# A two-helix minibinder for an Arm DNA-binding domain

The starting design is a 63-residue minibinder whose first helix lies against its target, an Arm DNA-binding domain-containing protein from Bacteroidota. Every structure and outcome here is a prediction, with no binding measurements behind it.

Target sequence: MKTQNCTFGVIFYLKKQKTTAQGTAPIYARVTVNGKRTEISVKRSVAVLGWDAKKGLAKGSREETAELNRFLARFKAKIIDAYQELVLSGNTVDGAVIRERVTGSAQSGRTLGSLELQLKSGDFLCC

Starting binder: SNAKAALQALRNFLIDILDQLDNAIFDIEEQQQQGGGGQQEQEERKKIYEEMFEIVQALLAAL

This is the structural model for those sequences.
Amino acid sequence: MKTQNCTFGVIFYLKKQKTTAQGTAPIYARVTVNGKRTEISVKRSVAVLGWDAKKGLAKGSREETAELNRFLARFKAKIIDAYQELVLSGNTVDGAVIRERVTGSAQSGRTLGSLELQLKSGDFLCC
Amino acid sequence: SNAKAALQALRNFLIDILDQLDNAIFDIEEQQQQGGGGQQEQEERKKIYEEMFEIVQALLAAL
């Protein structure tokens, strides 16, 4: 009897049906948990001709491309962290919950409050 | 060292703020493409986020 495997995957893709007249399309993440797919808007766009669909990354060596690819790596890391957090806490692992944690107005999402807290922590670190 | 880790944590915090600002700007621009009322109010909000982005980016560059 084959044991049931828990699967988890993240890929980036373009929603080409939303391509603009300028040839850009929005980037989405597809999160798969045990065969169920959830889409998450990355809230960035890229030229369709400048996208490497196999790698799920923007092509080229321009600084704007590098910045976008670094952002995509951070976004993927957030998704993986949310997945791992759910697994470790024993909560139900579900793509919709992962999406909410990545995109929601989480408790630490308040920009001014978060900046102030980080600056106070930096006072310890200057010593 | 702990000092290196703490400085990197501050950099990561500022980068996250920049990402959140870019998210908000993207949402406003998407709403503007759809039309409707409040275009002037949306443009004012976008300008505020763009100004905040410049300030945070300058802070990050100073580290």

The binder's Asp16, Asp19, Asp22 and Asp27 form salt bridges with the target's Lys78, Arg74, Arg44 and Lys43, respectively. Its Asn23 and Phe26 also meet Lys43 and Arg44, while its Ile15 rests on Arg74 and its Ile17 on Leu115.

Each trial changes the running best, initially this design. Changed residues always belong to the binder, and the partners they touch to the target.

## The first helix and the target's basic residues

Q: Leu10 and Leu14 have no lasting target contact. Does Leu10→Ile/Leu14→Lys make a better or a worse binder?

A: A far worse one, by prediction, with no reliable placement on the target. Contacts don't explain this; lysine may disrupt packing between the binder's helices.

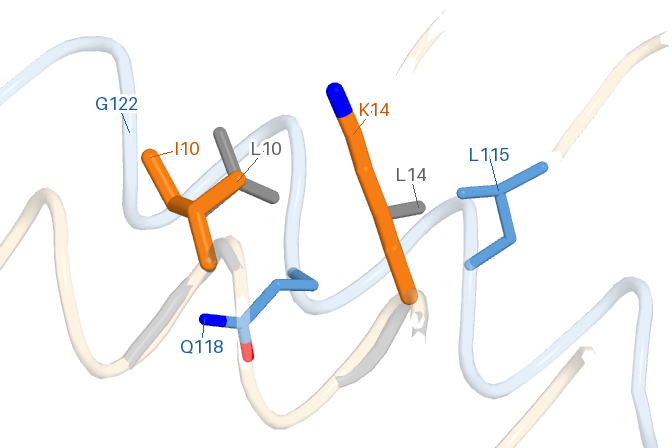
Leu10→Ile/Leu14→Lys near target Leu115 and Gln118, with old side chains gray, new ones orange and target residues blue. Dashes in these pictures mark polar contacts in a single prediction; the text goes by what most predictions agree on, which may be fewer bonds.

Q: Ala3 makes no steady contact, and Asp16 pairs with Lys78. If I introduce Ala3→Lys/Asp16→Phe, does binding go down?

A: Yes, predicted binding drops sharply, and the pose becomes uncertain. Phenylalanine cannot form the salt bridge, and both changes make the binder less negative, which probably suits this basic surface poorly.

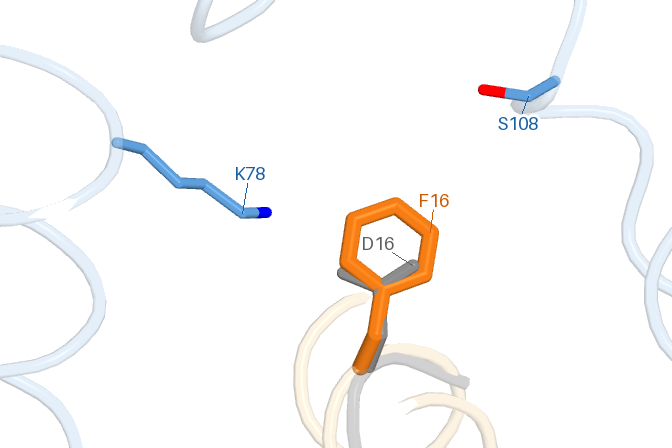
Asp16→Phe with target Lys78 and Ser108.

Q: Leu10 has no regular partner, while Asn23 touches Lys43 and hydrogen-bonds to Arg44. Where does Leu10→Tyr/Asn23→Tyr stand relative to the running best?

A: Far behind in the prediction, without a dependable pose. Tyrosine may be too large for Asn23's place, though position 10 could also be responsible.

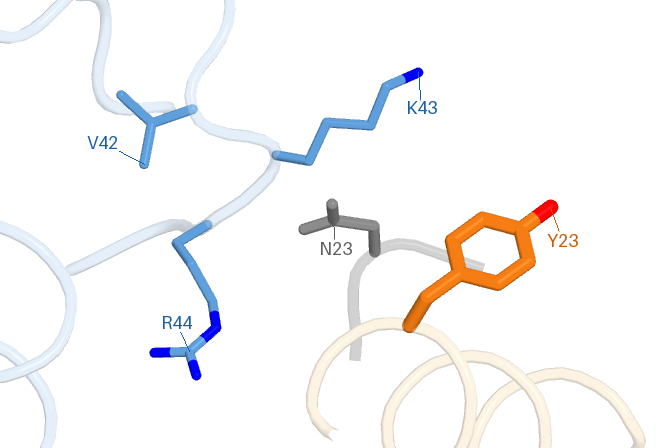
Asn23→Tyr with target Val42, Lys43 and Arg44.

Q: Asn23 and Phe26 both meet Lys43 and Arg44. Does Asn23→Asp/Phe26→Ala hold onto the target as well?

A: No, its predicted hold is much weaker, with no clear docking position. Aspartate's charge looks suitable, but it lacks asparagine's side-chain hydrogen-bond donor, and alanine removes the ring. Either loss could matter.

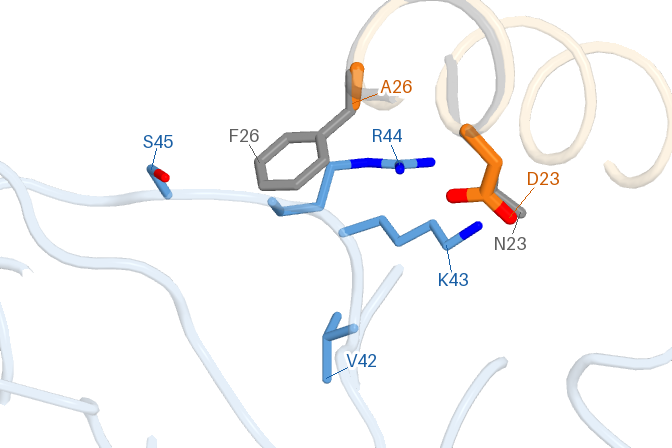
Asn23→Asp/Phe26→Ala with target Lys43 and Arg44.

Q: Phe26 lies against Lys43 and Arg44, and Asp27 pairs with Lys43. What happens with Phe26→His/Asp27→Leu?

A: Computed binding gets much weaker, and no trustworthy pose emerges. A smaller, more polar ring and a lost charge plausibly both loosen the grip on Lys43.

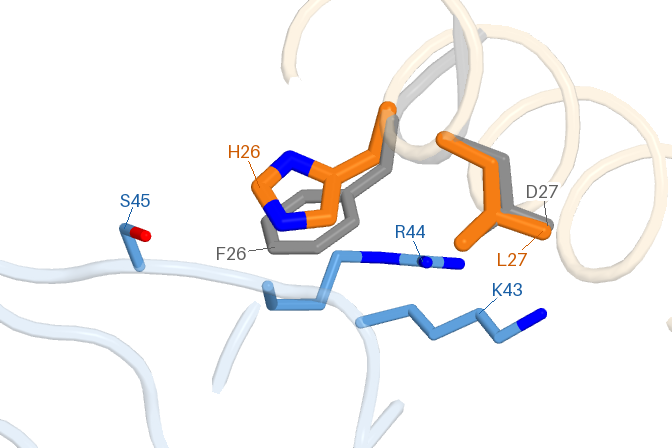
Phe26→His/Asp27→Leu with target Lys43, Arg44 and Ser45.

Q: Ala9 has no steady partner. Asp19 touches Phe71, pairs with Arg74 and makes a backbone hydrogen bond with Arg44. How would you rate Ala9→Val/Asp19→Ala?

A: Very harmful, the prediction suggests, with the placement left unresolved. Losing such a well-connected aspartate is the likely cause, although valine also favors helices less than alanine does.

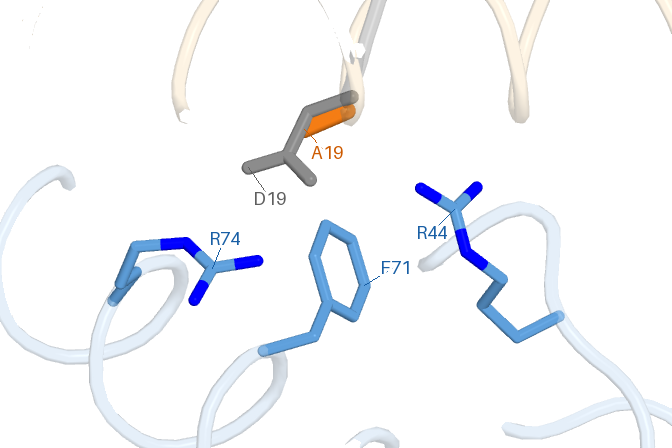
Asp19→Ala with target Arg44, Phe71 and Arg74.

Q: Returning to the pair on Lys43 and Arg44, does Asn23→Gln/Phe26→Tyr make a better or a worse binder?

A: A far worse one in the model, lacking a credible pose. The changes add only a methylene and a hydroxyl, so this patch may demand a precise fit. The starting design remains the running best.

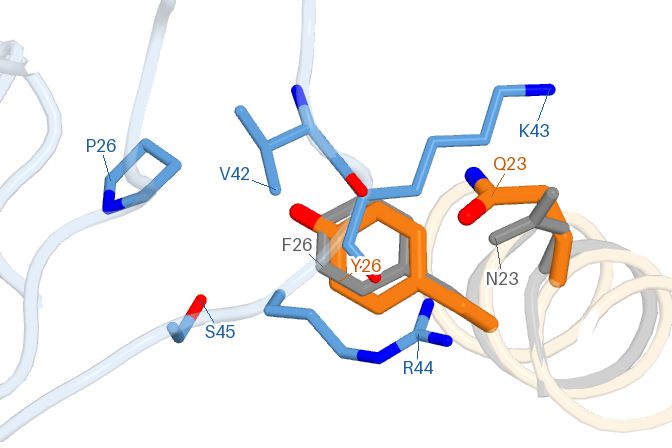
Asn23→Gln/Phe26→Tyr with target Pro26, Lys43 and Arg44.

## Positions along both helices

Q: Tyr49 and Glu54, on the second helix, have no persistent target contacts. If I introduce Tyr49→Phe/Glu54→Lys, does binding go down?

A: No, predicted binding goes up, and this becomes the running best. The pose shifts, and Phe49 settles against Leu112 and Glu116, while Lys54 finds no steady partner. The binder's Gln20 now reaches Ser108, its Leu21 reaches Leu112, and its Arg45 reaches Glu116. Dropping the hydroxyl may help the ring sit against leucine, but neither change is tested alone.

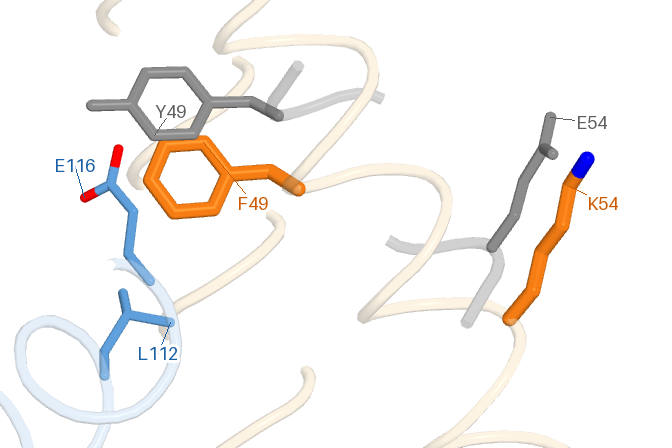
Tyr49→Phe/Glu54→Lys with target Leu112 and Glu116.

Q: Ile17 now only grazes Thr111, and Phe26 still lies on Lys43 and Arg44. Where does Ile17→Val/Phe26→Ile stand against the running best?

A: Far behind, as modelled. The binder docks differently, with Ile26 against Tyr13 and Arg30 and Val17 without a lasting contact. A branched side chain may be a poor substitute for the flat ring.

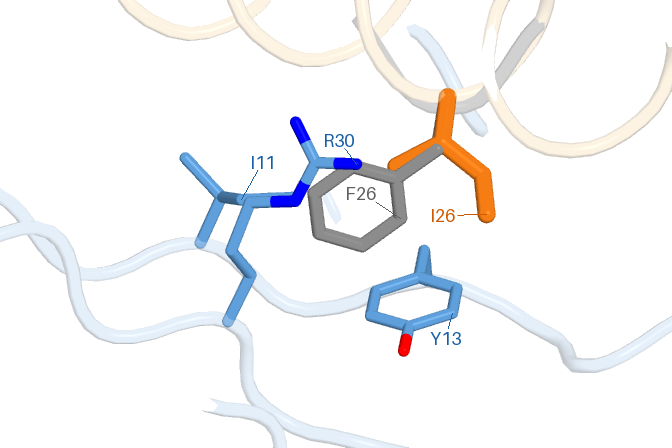
Phe26→Ile with target Ile11, Tyr13 and Arg30.

Q: Asp22 forms a salt bridge with Arg44, which Phe26 touches along with Lys43. Does Asp22→Gly/Phe26→Pro hold on as well?

A: No, it is predicted to hold far less well, with no reliable pose. Besides removing those side chains, flexible glycine and helix-breaking proline probably destabilize the first helix.

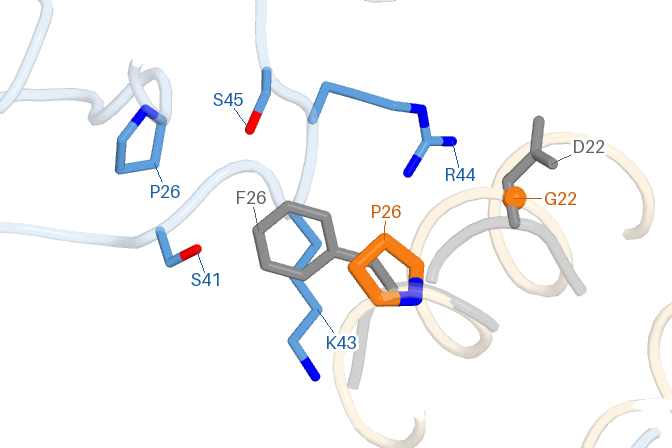
Asp22→Gly/Phe26→Pro with target Lys43 and Arg44.

Q: Gln20 hydrogen-bonds to Ser108, and Asp27 pairs with Lys43. What happens with Gln20→Ser/Asp27→Tyr?

A: Expected binding falls steeply, and the placement is uncertain. Serine may be too short to reach Ser108, and tyrosine, like leucine earlier, cannot supply a negative charge for Lys43.

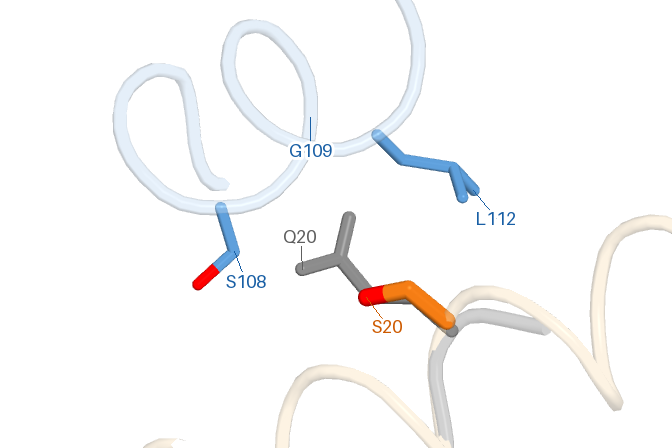
Gln20→Ser with target Ser108, Gly109 and Leu112.

## The middle of the first helix

Q: Leu21 rests on Leu112, which Ala24 only brushes. How would you rate Leu21→Phe/Ala24→Ile?

A: Neutral, most likely: predicted binding is about the same, and the running best stays. Both new side chains contact Leu112, but the binder's Asp22 loses its salt bridge to Arg44, its Arg45 leaves Glu116, and its Ile48 leaves Lys120. The extra bulk seems to trade some contacts for others.

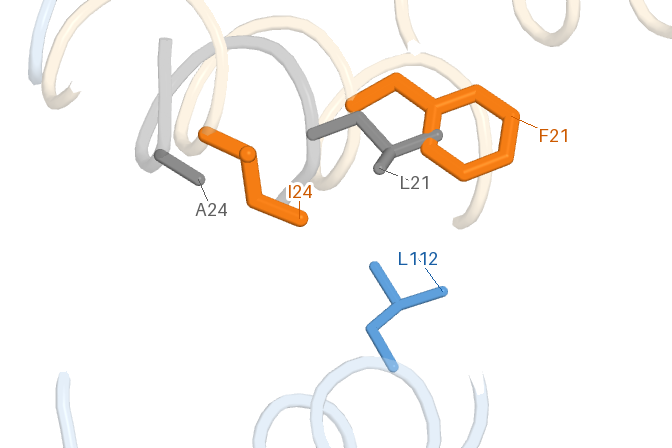
Leu21→Phe/Ala24→Ile with target Leu112.

Q: Asp19 links Arg44, Phe71 and Arg74, while Asp22 pairs with Arg44. Does Asp19→Glu/Asp22→Phe make a better or a worse binder?

A: A much worse one, by prediction, with no convincing pose. Glutamate keeps the charge, so position 19 may also require aspartate's shorter reach. Alternatively, phenylalanine may crowd Arg44.

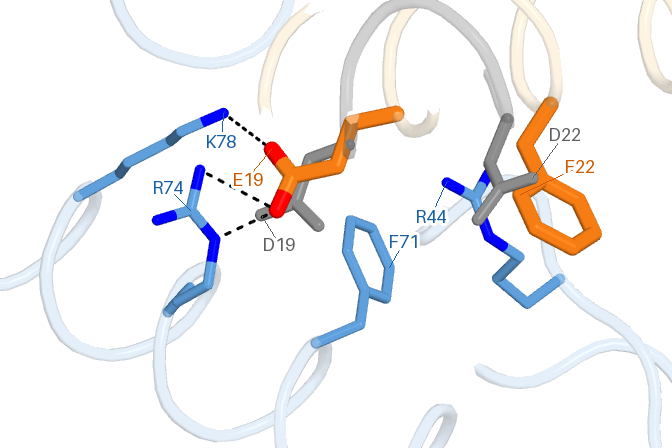
Asp19→Glu/Asp22→Phe with target Arg44, Phe71 and Arg74.

Q: Leu21 touches Leu112, and Asp22 pairs with Arg44. If I introduce Leu21→Ile/Asp22→Asn, does binding go down?

A: No, computed binding rises, and both changes join the running best. Ile21 keeps the Leu112 contact, Asn22 only skims Lys43 and Arg44, and the binder's Met52 gains contacts with Leu112 and Glu116. The salt bridge at position 22 appears dispensable. Better seating of the second helix may explain the gain, though neither change can be credited alone.

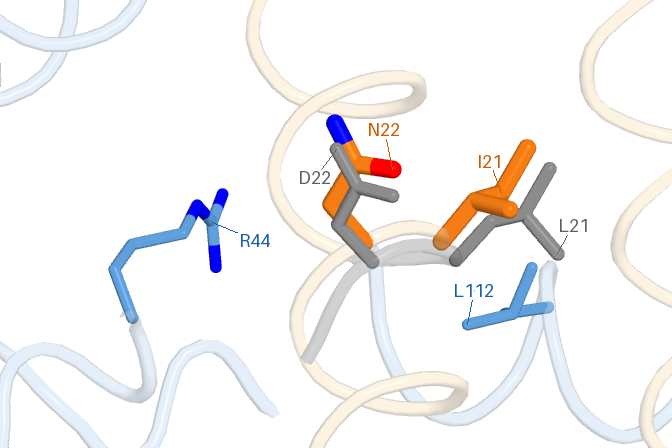
Leu21→Ile/Asp22→Asn with target Arg44 and Leu112.

## The second helix and the surface around Glu116

Q: Arg45 pairs with Glu116 but lies near the similarly charged Lys120. Ile48 touches Glu116, Leu119 and Lys120. Where does Arg45→Asn/Ile48→Phe stand against the running best?

A: Far behind in predicted binding, with its placement in doubt. Any relief from repulsion is probably outweighed by the lost salt bridge, an oversized ring at position 48, or both.

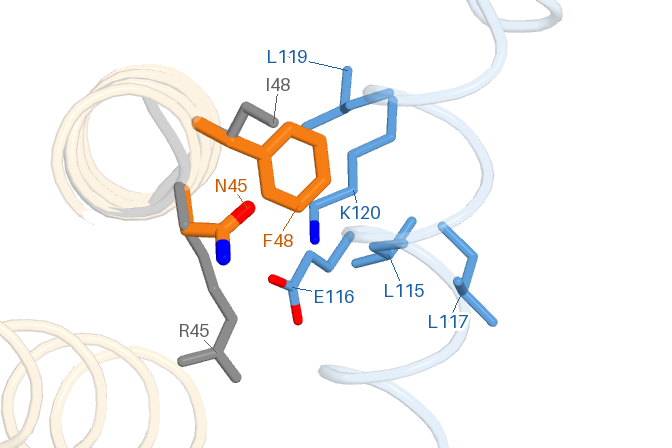
Arg45→Asn/Ile48→Phe with target Glu116, Leu119 and Lys120.

Q: Phe13 has no steady target contact, while Met52 spans Leu112, Leu115, Glu116 and Leu119. Does Phe13→Ala/Met52→Phe hold on as well?

A: Yes, about as well in the model, so the running best stays. Phe52 keeps Leu115 and Leu119 but exchanges the other partners for Phe124. Ala13 has no regular partner, and the binder's Gln20 picks up Leu112. This greasy patch seems to accept either large hydrophobic side chain.

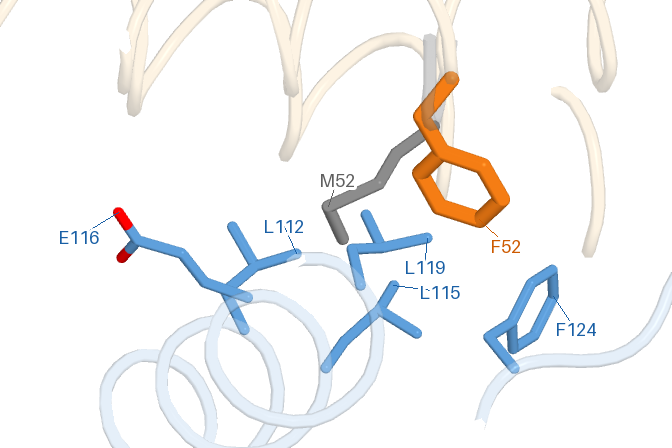
Met52→Phe with target Leu112, Leu115, Leu119 and Phe124.

Q: Phe26 lies on Lys43 and Arg44, and Arg45 pairs with Glu116 near Lys120. What happens with Phe26→Thr/Arg45→Leu?

A: Predicted binding gets much weaker. The binder adopts a different pose, with Thr26 against Tyr13 and Arg30, as Ile26 was, and Leu45 without a stable contact. The changes probably remove an anchor from each helix.

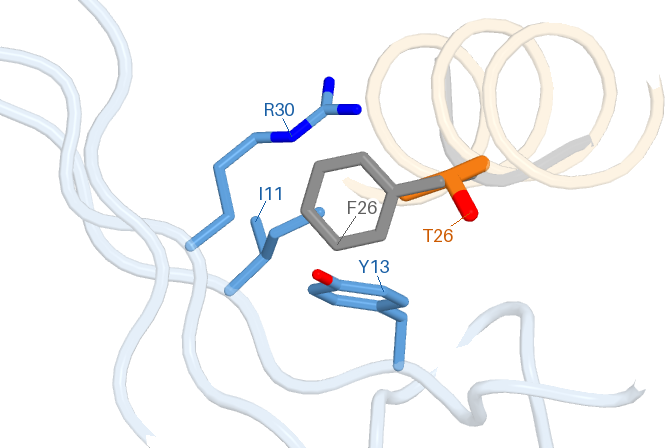
Phe26→Thr with target Ile11, Tyr13 and Arg30.

## What this target wants from a binder

The best design overall carries Leu21→Ile/Asp22→Asn/Tyr49→Phe/Glu54→Lys. It is predicted to bind far better than the start, with a confidently modelled interface.

Final binder: SNAKAALQALRNFLIDILDQINNAIFDIEEQQQQGGGGQQEQEERKKIFEEMFKIVQALLAAL

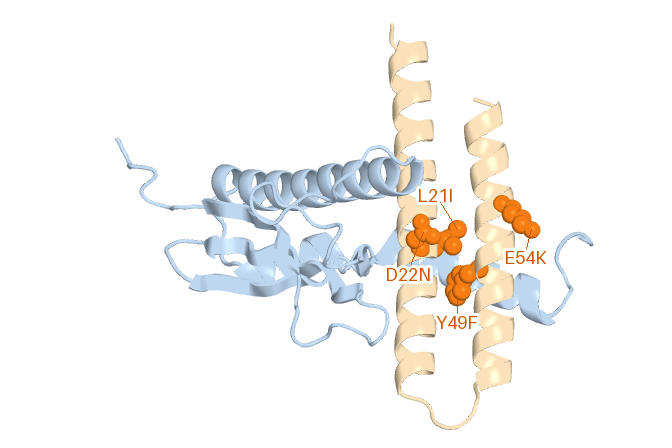
The final complex, with the target pale blue, the binder pale orange and side chains that differ from the start as orange spheres.

On the first helix, the predictions favor aspartates at binder positions 16, 19 and 27, facing the target's Lys78, Arg74 and Lys43. They also favor keeping Asn23 and Phe26 against Lys43 and Arg44, with Ile15 on Arg74 and Gln20 on Ser108. Position 22 can do without its charge.

Against the target's helix bearing Leu112, Leu115 and Leu119, they favor hydrophobic side chains: the binder's Ile21, Ile48, Phe49 and methionine or phenylalanine at 52. Alongside these, the binder's Arg45 supplies a positive charge for Glu116.

The predictions argue against removing the salt bridges at 16, 19, 27 and 45, putting glycine and proline into the first helix, or replacing Asp19, Asn23 or Phe26, even with close relatives. Since every trial pairs two changes, these preferences for individual positions remain inferences.